# Shaping a minibinder for a fungal NAD(P)-binding protein

The target is an NAD(P)-binding protein from the fungal family Glomeraceae. Its site combines loops bearing aromatic side chains and glycines with short stretches of strand and helices that carry many polar and charged residues.

Target sequence: MAFNGKTILITGATGNVGSSAVKEFLEQGASVIATSRSKASLDKLTARLQENSVPTKKLIPITVDISNDQELGKVANQIREKTLPEIDHVISSSGPWWKFDHLYDVTFEQWNEVMNANVTPHFVTYRNFIPLLLNKPGSSYTLITGASGLVDEIGPEKIPSGITGISQTVLYGISRVARYETRNNAVRFNELLISYRIEDDDTYKKLVSEGKSSDKLTSSSKFGSIFPKIAKSNLKSEVINISSTTEKEEFEKKYA

Starting minibinder, 89 residues: GDDFDDDDEERLRRVDFDNPDDVADAILALSPDGQRAALREFLRHALDEFDAGEPLNFEDDDDLDRMLAALMAGSPEELKRRLRRMRRR

Predicted starting complex, target first:
């Protein structure tokens, strides 16, 4: 199997994006450290993988608050101490979609909630895990971002939320700095900018049955095949923008 | 994981998820599991309108509960106003 002996650390592992990566790497023989702050969500993920005949023997679920630097630092220490496997690849995924009124109507408490959910986990993940990869040949780090930070480029009538857009713009900044500062290290850091709709498999089937199939819509299970391609590619210090199923398929053909 | 009682299932079946007031009335009457289901479906209907859509990346029920708490803060009229704004272009 293509990832036998490799270990992938995936944050936000129970979300639509993160869970698709978990499935794909397990099917390719990897060990997967899957984090979530909810044990119940990790149990649901495990059960759903088993229902779909995905091997779970190499799944390592970790209940941890990925916005908490001390908690994630303890996971990094367990890897250093070899009580968890040495990691080869990191996929940083987190951030629910938020919609509020005008930016000036967003309360300070809502601001803090969005920053803590959509921004802080990516910074905390990078600072704790990138040092383990810097000088490891063949390793990679993939930061997941969304297109809502491109507010003035995608049109005002189609932009879902200003505060979500701000959070993604901060991630573009993290990505810019990380791509520059790791450019001469062995690790391949990349940003995966997802610019189209990914639904859980049940919702996707429902939408298709309602006649809502399109090139701008996919399912979690259909999207996930991109992650092993990025991890095995020679791509480094890039922004990988995927905005449709056609673009995903073209990317996968190019980096087969 | 989306198990809820028969009364919630019947209520959810009757909701017009393109009508924010109908969704608000449902949320106020549903159990916590039903409220989560209603919010998920409302967001999916709202996101159908966006070309640059992003994944709904809820990791757990806690994310949905936080959003419900923010939406439901204050009066039922405030909930309706917030849901109406989520459907505005």
């Amino acid at each position: 199997m293509a990832f036998n002996g490799k270990t992938i650390l995936i944050t936000g592992a129970t979300g639509n994006v993160g869970s698709s990566a978990v499935k794909e790497f397990l099917e390719q023989g990897a060990s997967v450290i899957a984090t979530s702050r909810s044990k119940a969500s990790l149990d649901k993920l495990t059960a759903r993988l088993q229902e779909n005949s995905v091997p779970t023997k190499k799944l390592i679920p970790i209940t941890v608050d990925i916005s908490n630097d001390q908690e994630l630092g303890k996971v990094a220490n367990q890897i250093r101490e070899k009580t968890l496997p040495e990691i080869d690849h990191v996929i940083s995924s987190s951030g629910p979609w938020w919609k509020f009124d005008h930016l000036y109507d967003v309360t300070f408490e809502q601001w803090n909630e969005v920053m803590n959910a959509n921004v802080t986990p990516h910074f905390v993940t990078y600072r704790n895990f990138i040092p383990l990869l810097l000088n490891k040949p063949g390793s990679s780090y993939t930061l997941i971002t969304g297109a809502s930070g491109l507010v003035d480029e995608i049109g005002p009538e189609k932009i879902p939320s200003g505060i979500t857009g701000i959070s993604q713009t901060v991630l573009y900044g993290i990505s810019r700095v990380a791509r520059y500062e790791t450019r001469n290290n062995a690790v391949r850091f990349n940003e995966l900018l997802i610019s189209y709709r990914i639904e859980d498999d049940d919702t996707y089937k429902k939408l298709v049955s309602e006649g809502k199939s399109s090139d701008k819509l996919t399912s979690s299970s259909k999207f996930g095949s991109i992650f092993p391609k990025i991890a095995k590619s020679n791509l480094k210090s890039e922004v990988i923008n995927i905005s449709s199923t056609t673009e995903k398929e073209e990317f996968e053909k190019k980096y087969a | 994981g989306d198990d809820f009682d028969d009364d919630d299932e019947e209520r959810l079946r009757r909701v017009d998820f393109d009508n924010p007031d109908d969704v608000a009335d449902a949320i106020l009457a549903l159990s916590p599991d039903g409220q989560r289901a209603a919010l998920r479906e409302f967001l999916r209907h709202a996101l159908d309108e966006f070309d640059a859509g992003e994944p709904l990346n809820f990791e757990d029920d806690d994310d949905l509960d936080r959003m419900l708490a923010a939406l439901m803060a204050g009066s039922p009229e405030e909930l309706k106003r917030r849901l109406r704004r989520m459907r505005r272009r």

All structures and outcomes here come from computational predictions of the complex, not from measurements. Each variant makes one or more swaps in the template, the best binder so far.

## 1. D48Q + M67F

D48Q + M67F leaves predicted affinity about the same. Binder Q48 gives up salt bridges to target R197 and K212, though it still touches the lysine. Binder F67 keeps methionine's contact with target W98 and adds W97. Gain and loss may cancel, and neither swap is kept.

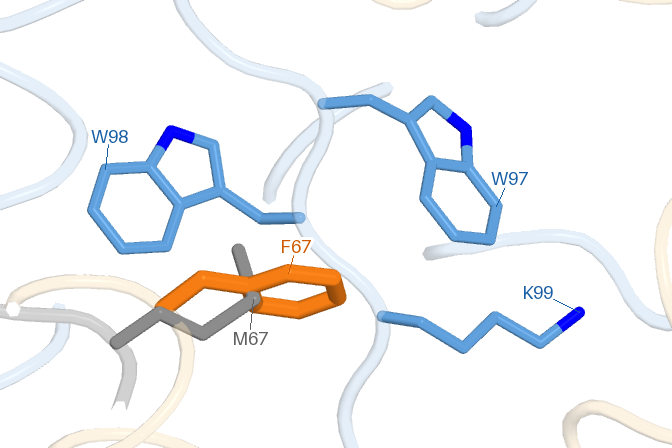
M67F beside target W97, W98 and K99, with the old side chain gray, the new one orange and target residues blue. The close-ups each come from a single predicted structure, whose polar contacts are dashed; the text counts only contacts that most of the models share.

## 2. L56V + D60S

With L56V + D60S, the modelled interaction is essentially unchanged. The pose shifts, and binder V56 stays against target W97 but loses a backbone hydrogen bond to N16. Binder position 60 moves from target S38 to T14. Both smaller residues seem tolerated, but the template stays.

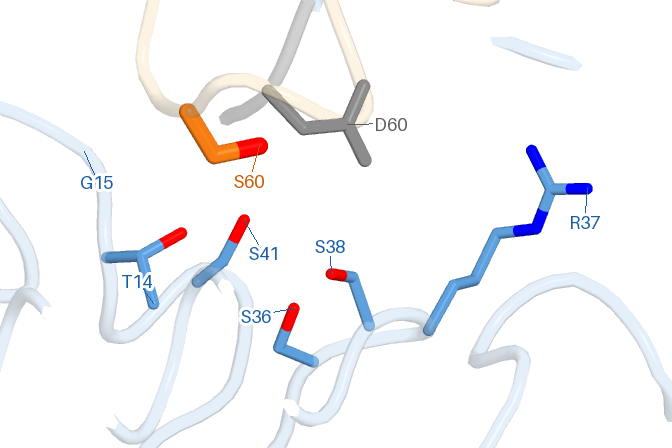
D60S near target T14, S38 and S41.

## 3. E41Q + A70K

E41Q + A70K makes little difference to predicted binding. Binder Q41 loses a salt bridge to target K206. Binder A70 only grazes target F100 and Q110, whereas lysine pairs with E109 and E113. This looks like an even trade of charge pairs, and it is not adopted.

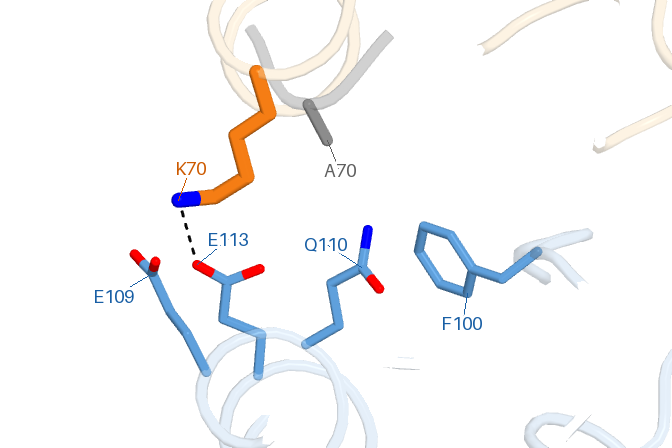
A70K among target F100, E109, Q110 and E113.

## 4. R44Q + D60Y

R44Q + D60Y is predicted to diminish binding and is dropped. In the template, binder R44 pairs with target E199 and D200 and hydrogen-bonds to T203, while binder D60 rests against target S38. The variant cannot be placed reliably, so lost charge pairing and crowding by tyrosine are only possibilities.

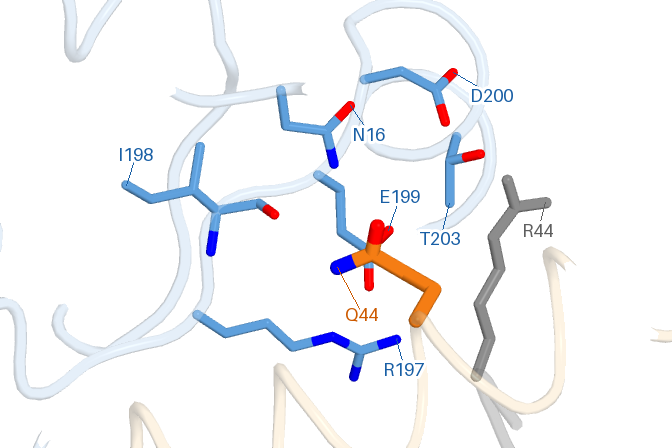
R44Q laid onto the template's pose, near target E199, D200 and T203.

## 5. R44D + R81Y

Predicted affinity holds steady with R44D + R81Y, so the template stands. Binder D44 pairs with target R197 but sits near the like-charged E199. Binder Y81 gains a hydrogen bond to target D105. Arginine at 44 appears dispensable, which casts suspicion on D60Y in variant 4.

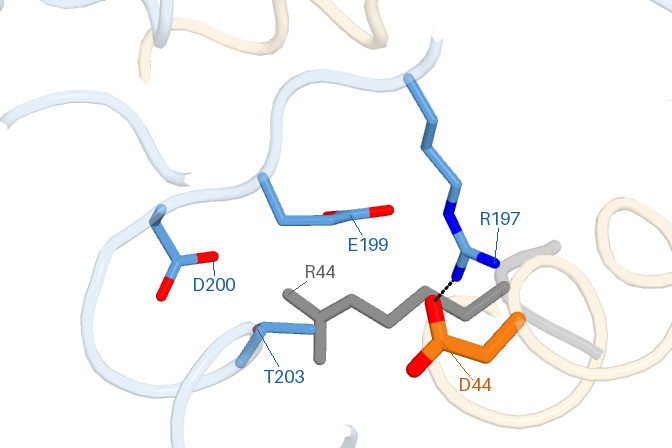
R44D near target R197, E199 and D200.

## 6. E54D + R85F

E54D + R85F is predicted to boost binding. In the binder's central loop, D54 retains the hydrogen bonds to target A147 and S148 and also touches W97. In the last helix, binder F85 trades a salt bridge with target D101 for packing along K99 to H102 and against I159. A broad ring plausibly suits this surface, though neither swap is tested alone. Both enter the template.

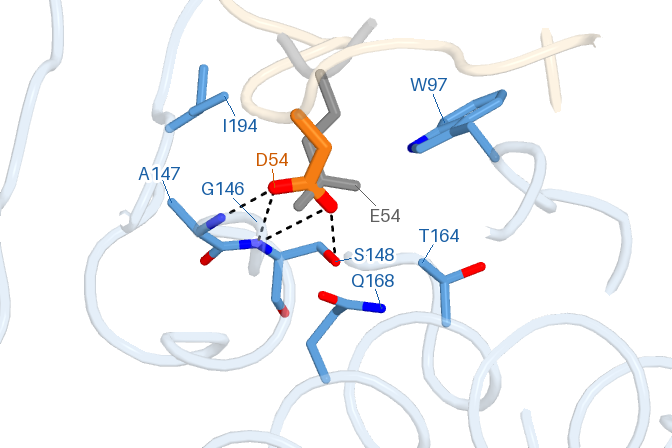
E54D beside target W97, G146, A147 and S148.

## 7. E49Q + R81E + R82L + R89Q

The modelled interaction gets far weaker with E49Q + R81E + R82L + R89Q, and all are discarded. In the template, binder R81 and R82 pair with target D101, binder R89 bonds through its backbone to target I159, and binder E49 has no stable partner. No trustworthy pose emerges, but replacing positive charge with negative beside target D101 is a likely cost.

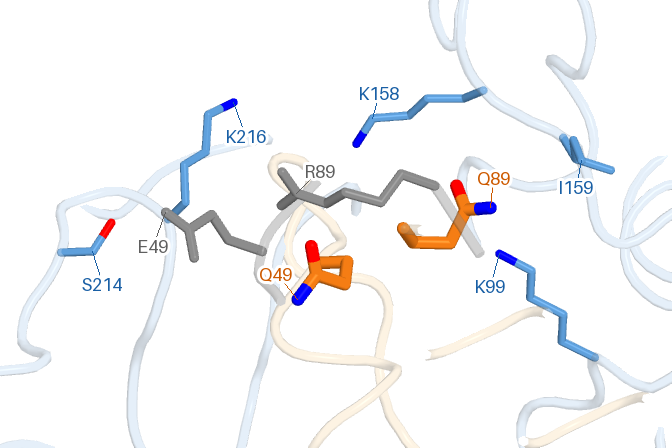
R89Q and E49Q laid onto the template's pose, with target K99, K158 and I159.

## 8. R44H

R44H has no appreciable effect on predicted binding and is not retained. Binder R44 now pairs with target E210 while lying close to the positive K206, and histidine merely brushes target T203. This isolated swap suggests that the arginine contributes little overall.

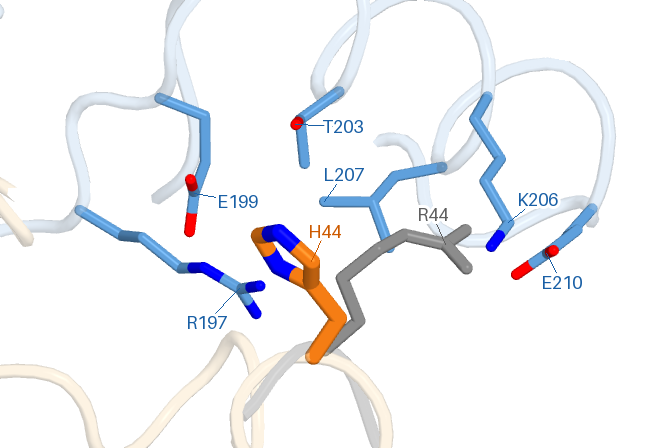
R44H near target T203, K206 and E210.

## 9. G53I + A70V

Predicted affinity is higher with G53I + A70V, and both carry forward. Binder loop position 53 exchanges a backbone hydrogen bond to target Y196 for packing against A147, I154 and K158. Binder V70, in the fourth helix, extends alanine's contacts with target F100 and Q110 to W98 and E113. Either branched side chain may help by burying more surface.

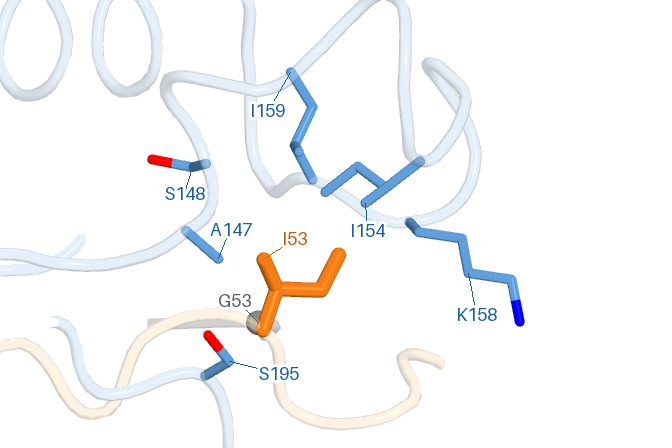
G53I beside target A147, I154 and K158.

## 10. L56F + D62P + R66Y + F85L

L56F + D62P + R66Y + F85L weakens the modelled interaction, leaving the template in place. Binder F56 loses the backbone hydrogen bond to target N16, binder P62 the hydrogen bond to target S36, and binder Y66 the salt bridge to target E113. Binder L85 still reaches target D101 but no longer K99 or F100. Any of these losses could matter.

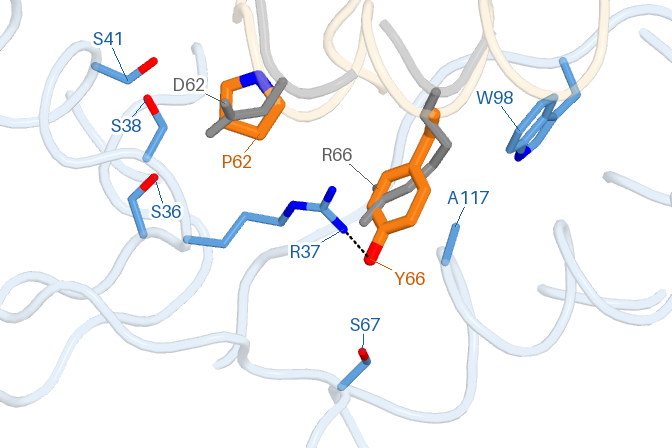
R66Y and D62P with target S36, R37, W98 and A117.

## 11. S31T + E41I + A46V + E59G

The modelled interaction gets stronger with S31T + E41I + A46V + E59G, which becomes the template. Binder position 31 has no lasting contact before or after. Binder I41 loses the salt bridge to target K206, and binder V46 leaves target W97. Binder G59 gives up target G12, T14 and G15, while its neighbour D60 gains a hydrogen bond to T14. Glycine may let the loop relax, but the contacts do not explain the improvement.

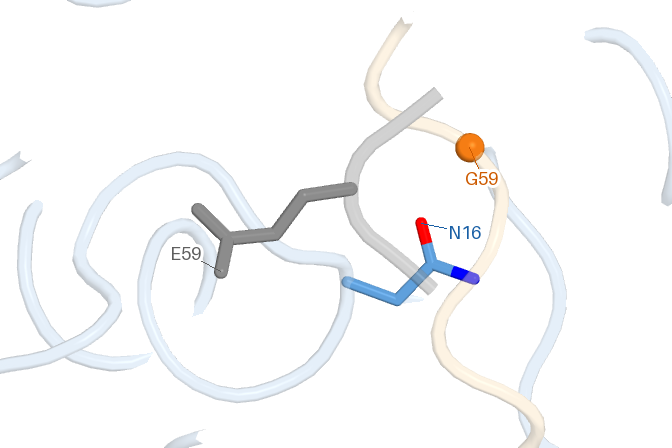
E59G near target N16, with the old binder laid onto the new pose.

## 12. L47E + D60L

Predicted affinity is much lower with L47E + D60L, and the pair is rejected. In the template, binder L47 skims target R197 and E199, and binder D60 hydrogen-bonds to target T14 and S41. Leucine's side chain cannot make such bonds, and glutamate may repel target E199, although the variant's pose is too uncertain to tell.

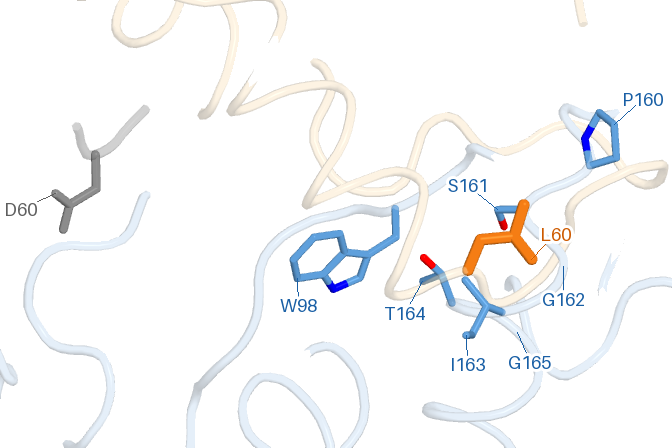
D60L laid onto the template's pose, with target W98, P160 and T164.

## 13. L43A + L47Q + D60E + M86E

L43A + L47Q + D60E + M86E is expected to diminish binding sharply and is set aside. Besides changing positions 47 and 60 again, it replaces binder L43, which lies against target W97, and binder M86, against target K99. Lost hydrophobic packing is a plausible cause, but there is no dependable pose to check.

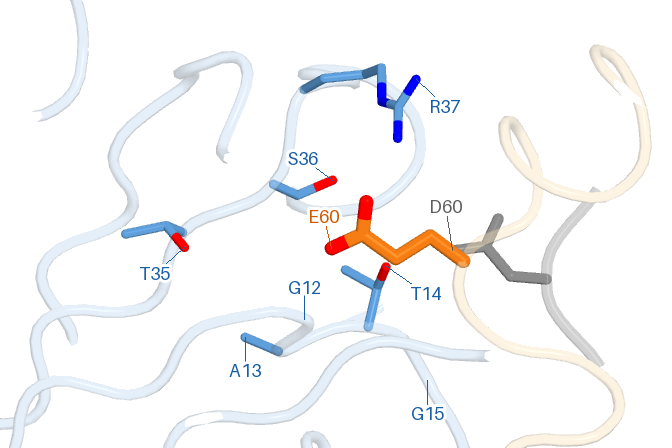
D60E near target T14, G15 and S36.

## 14. D54E + R87Q

D54E + R87Q leaves predicted binding level, and the template is unchanged. Binder E54 still hydrogen-bonds to target S148 and trades the bond to A147 for one to W97. Binder position 87, previously free, just grazes target K99. Either acid seems to serve at 54, hinting that R85F matters more in variant 6.

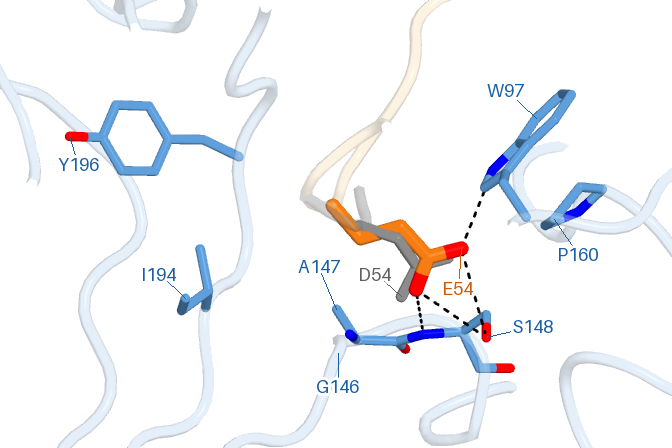
D54E beside target W97, A147 and S148.

## 15. D22S

D22S raises predicted affinity and is kept. Neither residue at this position in the binder's second helix makes steady contact with the target. Elsewhere, binder R44 moves from target K206 to a hydrogen bond with T203, and the backbone of binder L47 bonds to target R197. The effect is presumably indirect, by a route the contacts do not reveal.

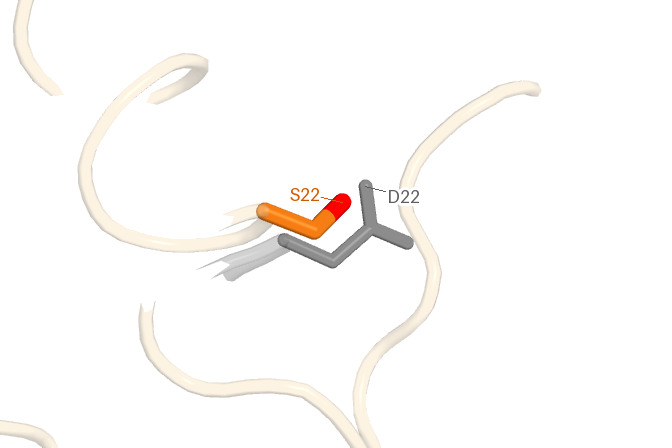
D22S, with no target residue close enough to draw.

## 16. L56A + R82K

With L56A + R82K, the modelled interaction becomes much weaker, and neither swap is kept. Binder A56 gains a backbone hydrogen bond to target N16 but loses leucine's packing against G95 and W97. Binder K82 stays positive yet loses arginine's hold on target F100 and D101. Side-chain size and shape may matter at both positions.

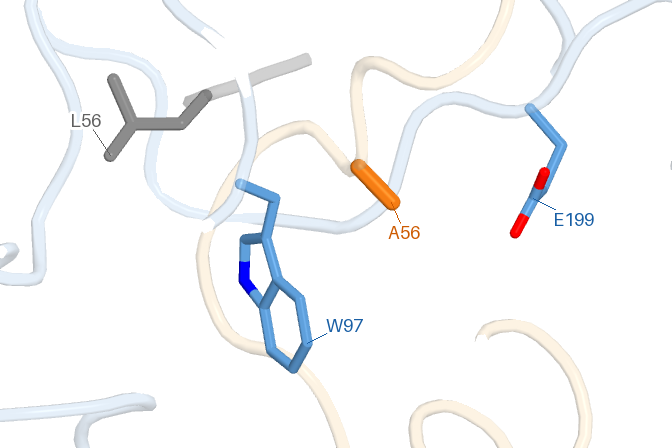
L56A near target W97 and E199, with the old binder laid onto the new pose.

## The final design and what the target wants

Variant 15 is the best overall, with predicted binding far stronger than at the start. It carries D22S + S31T + E41I + A46V + G53I + E54D + E59G + A70V + R85F.

Final sequence: GDDFDDDDEERLRRVDFDNPDSVADAILALTPDGQRAALRIFLRHVLDEFDAIDPLNFGDDDDLDRMLAVLMAGSPEELKRRLRFMRRR

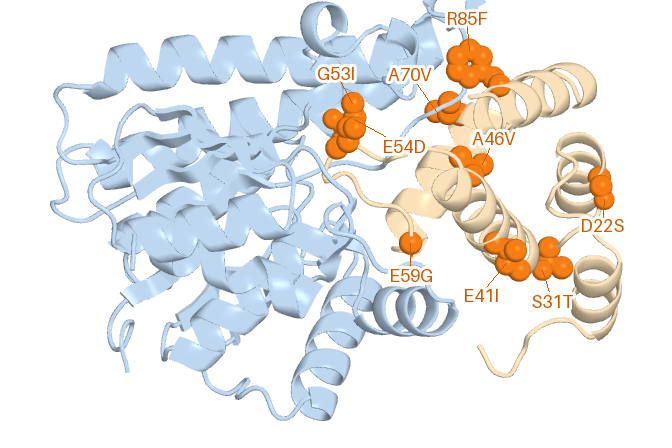
The final complex, with the target pale blue, the binder pale orange and side chains that differ from the start as orange spheres.

The predictions favor hydrophobic cover over the target's loop from P96 to F100. Binder L43, L47, F50, L56 and F58 gather around target W97, binder M67 and V70 meet target W98, and an aromatic ring at binder 85 lies along target K99 to H102.

In the binder's central loop, they favor a branched residue at 53 and an acid at 54, facing target A147 and S148, and a small polar residue at 60 near target T14. Arginines at binder 81 and 82 complement target D101, while binder 44 accepts quite different side chains.

Shrinking binder 56 to alanine, enlarging 60, making 47 polar and replacing R82 all accompany lower predicted affinity. Each is tested only alongside other swaps, so they are changes to avoid, although none is proven harmful alone.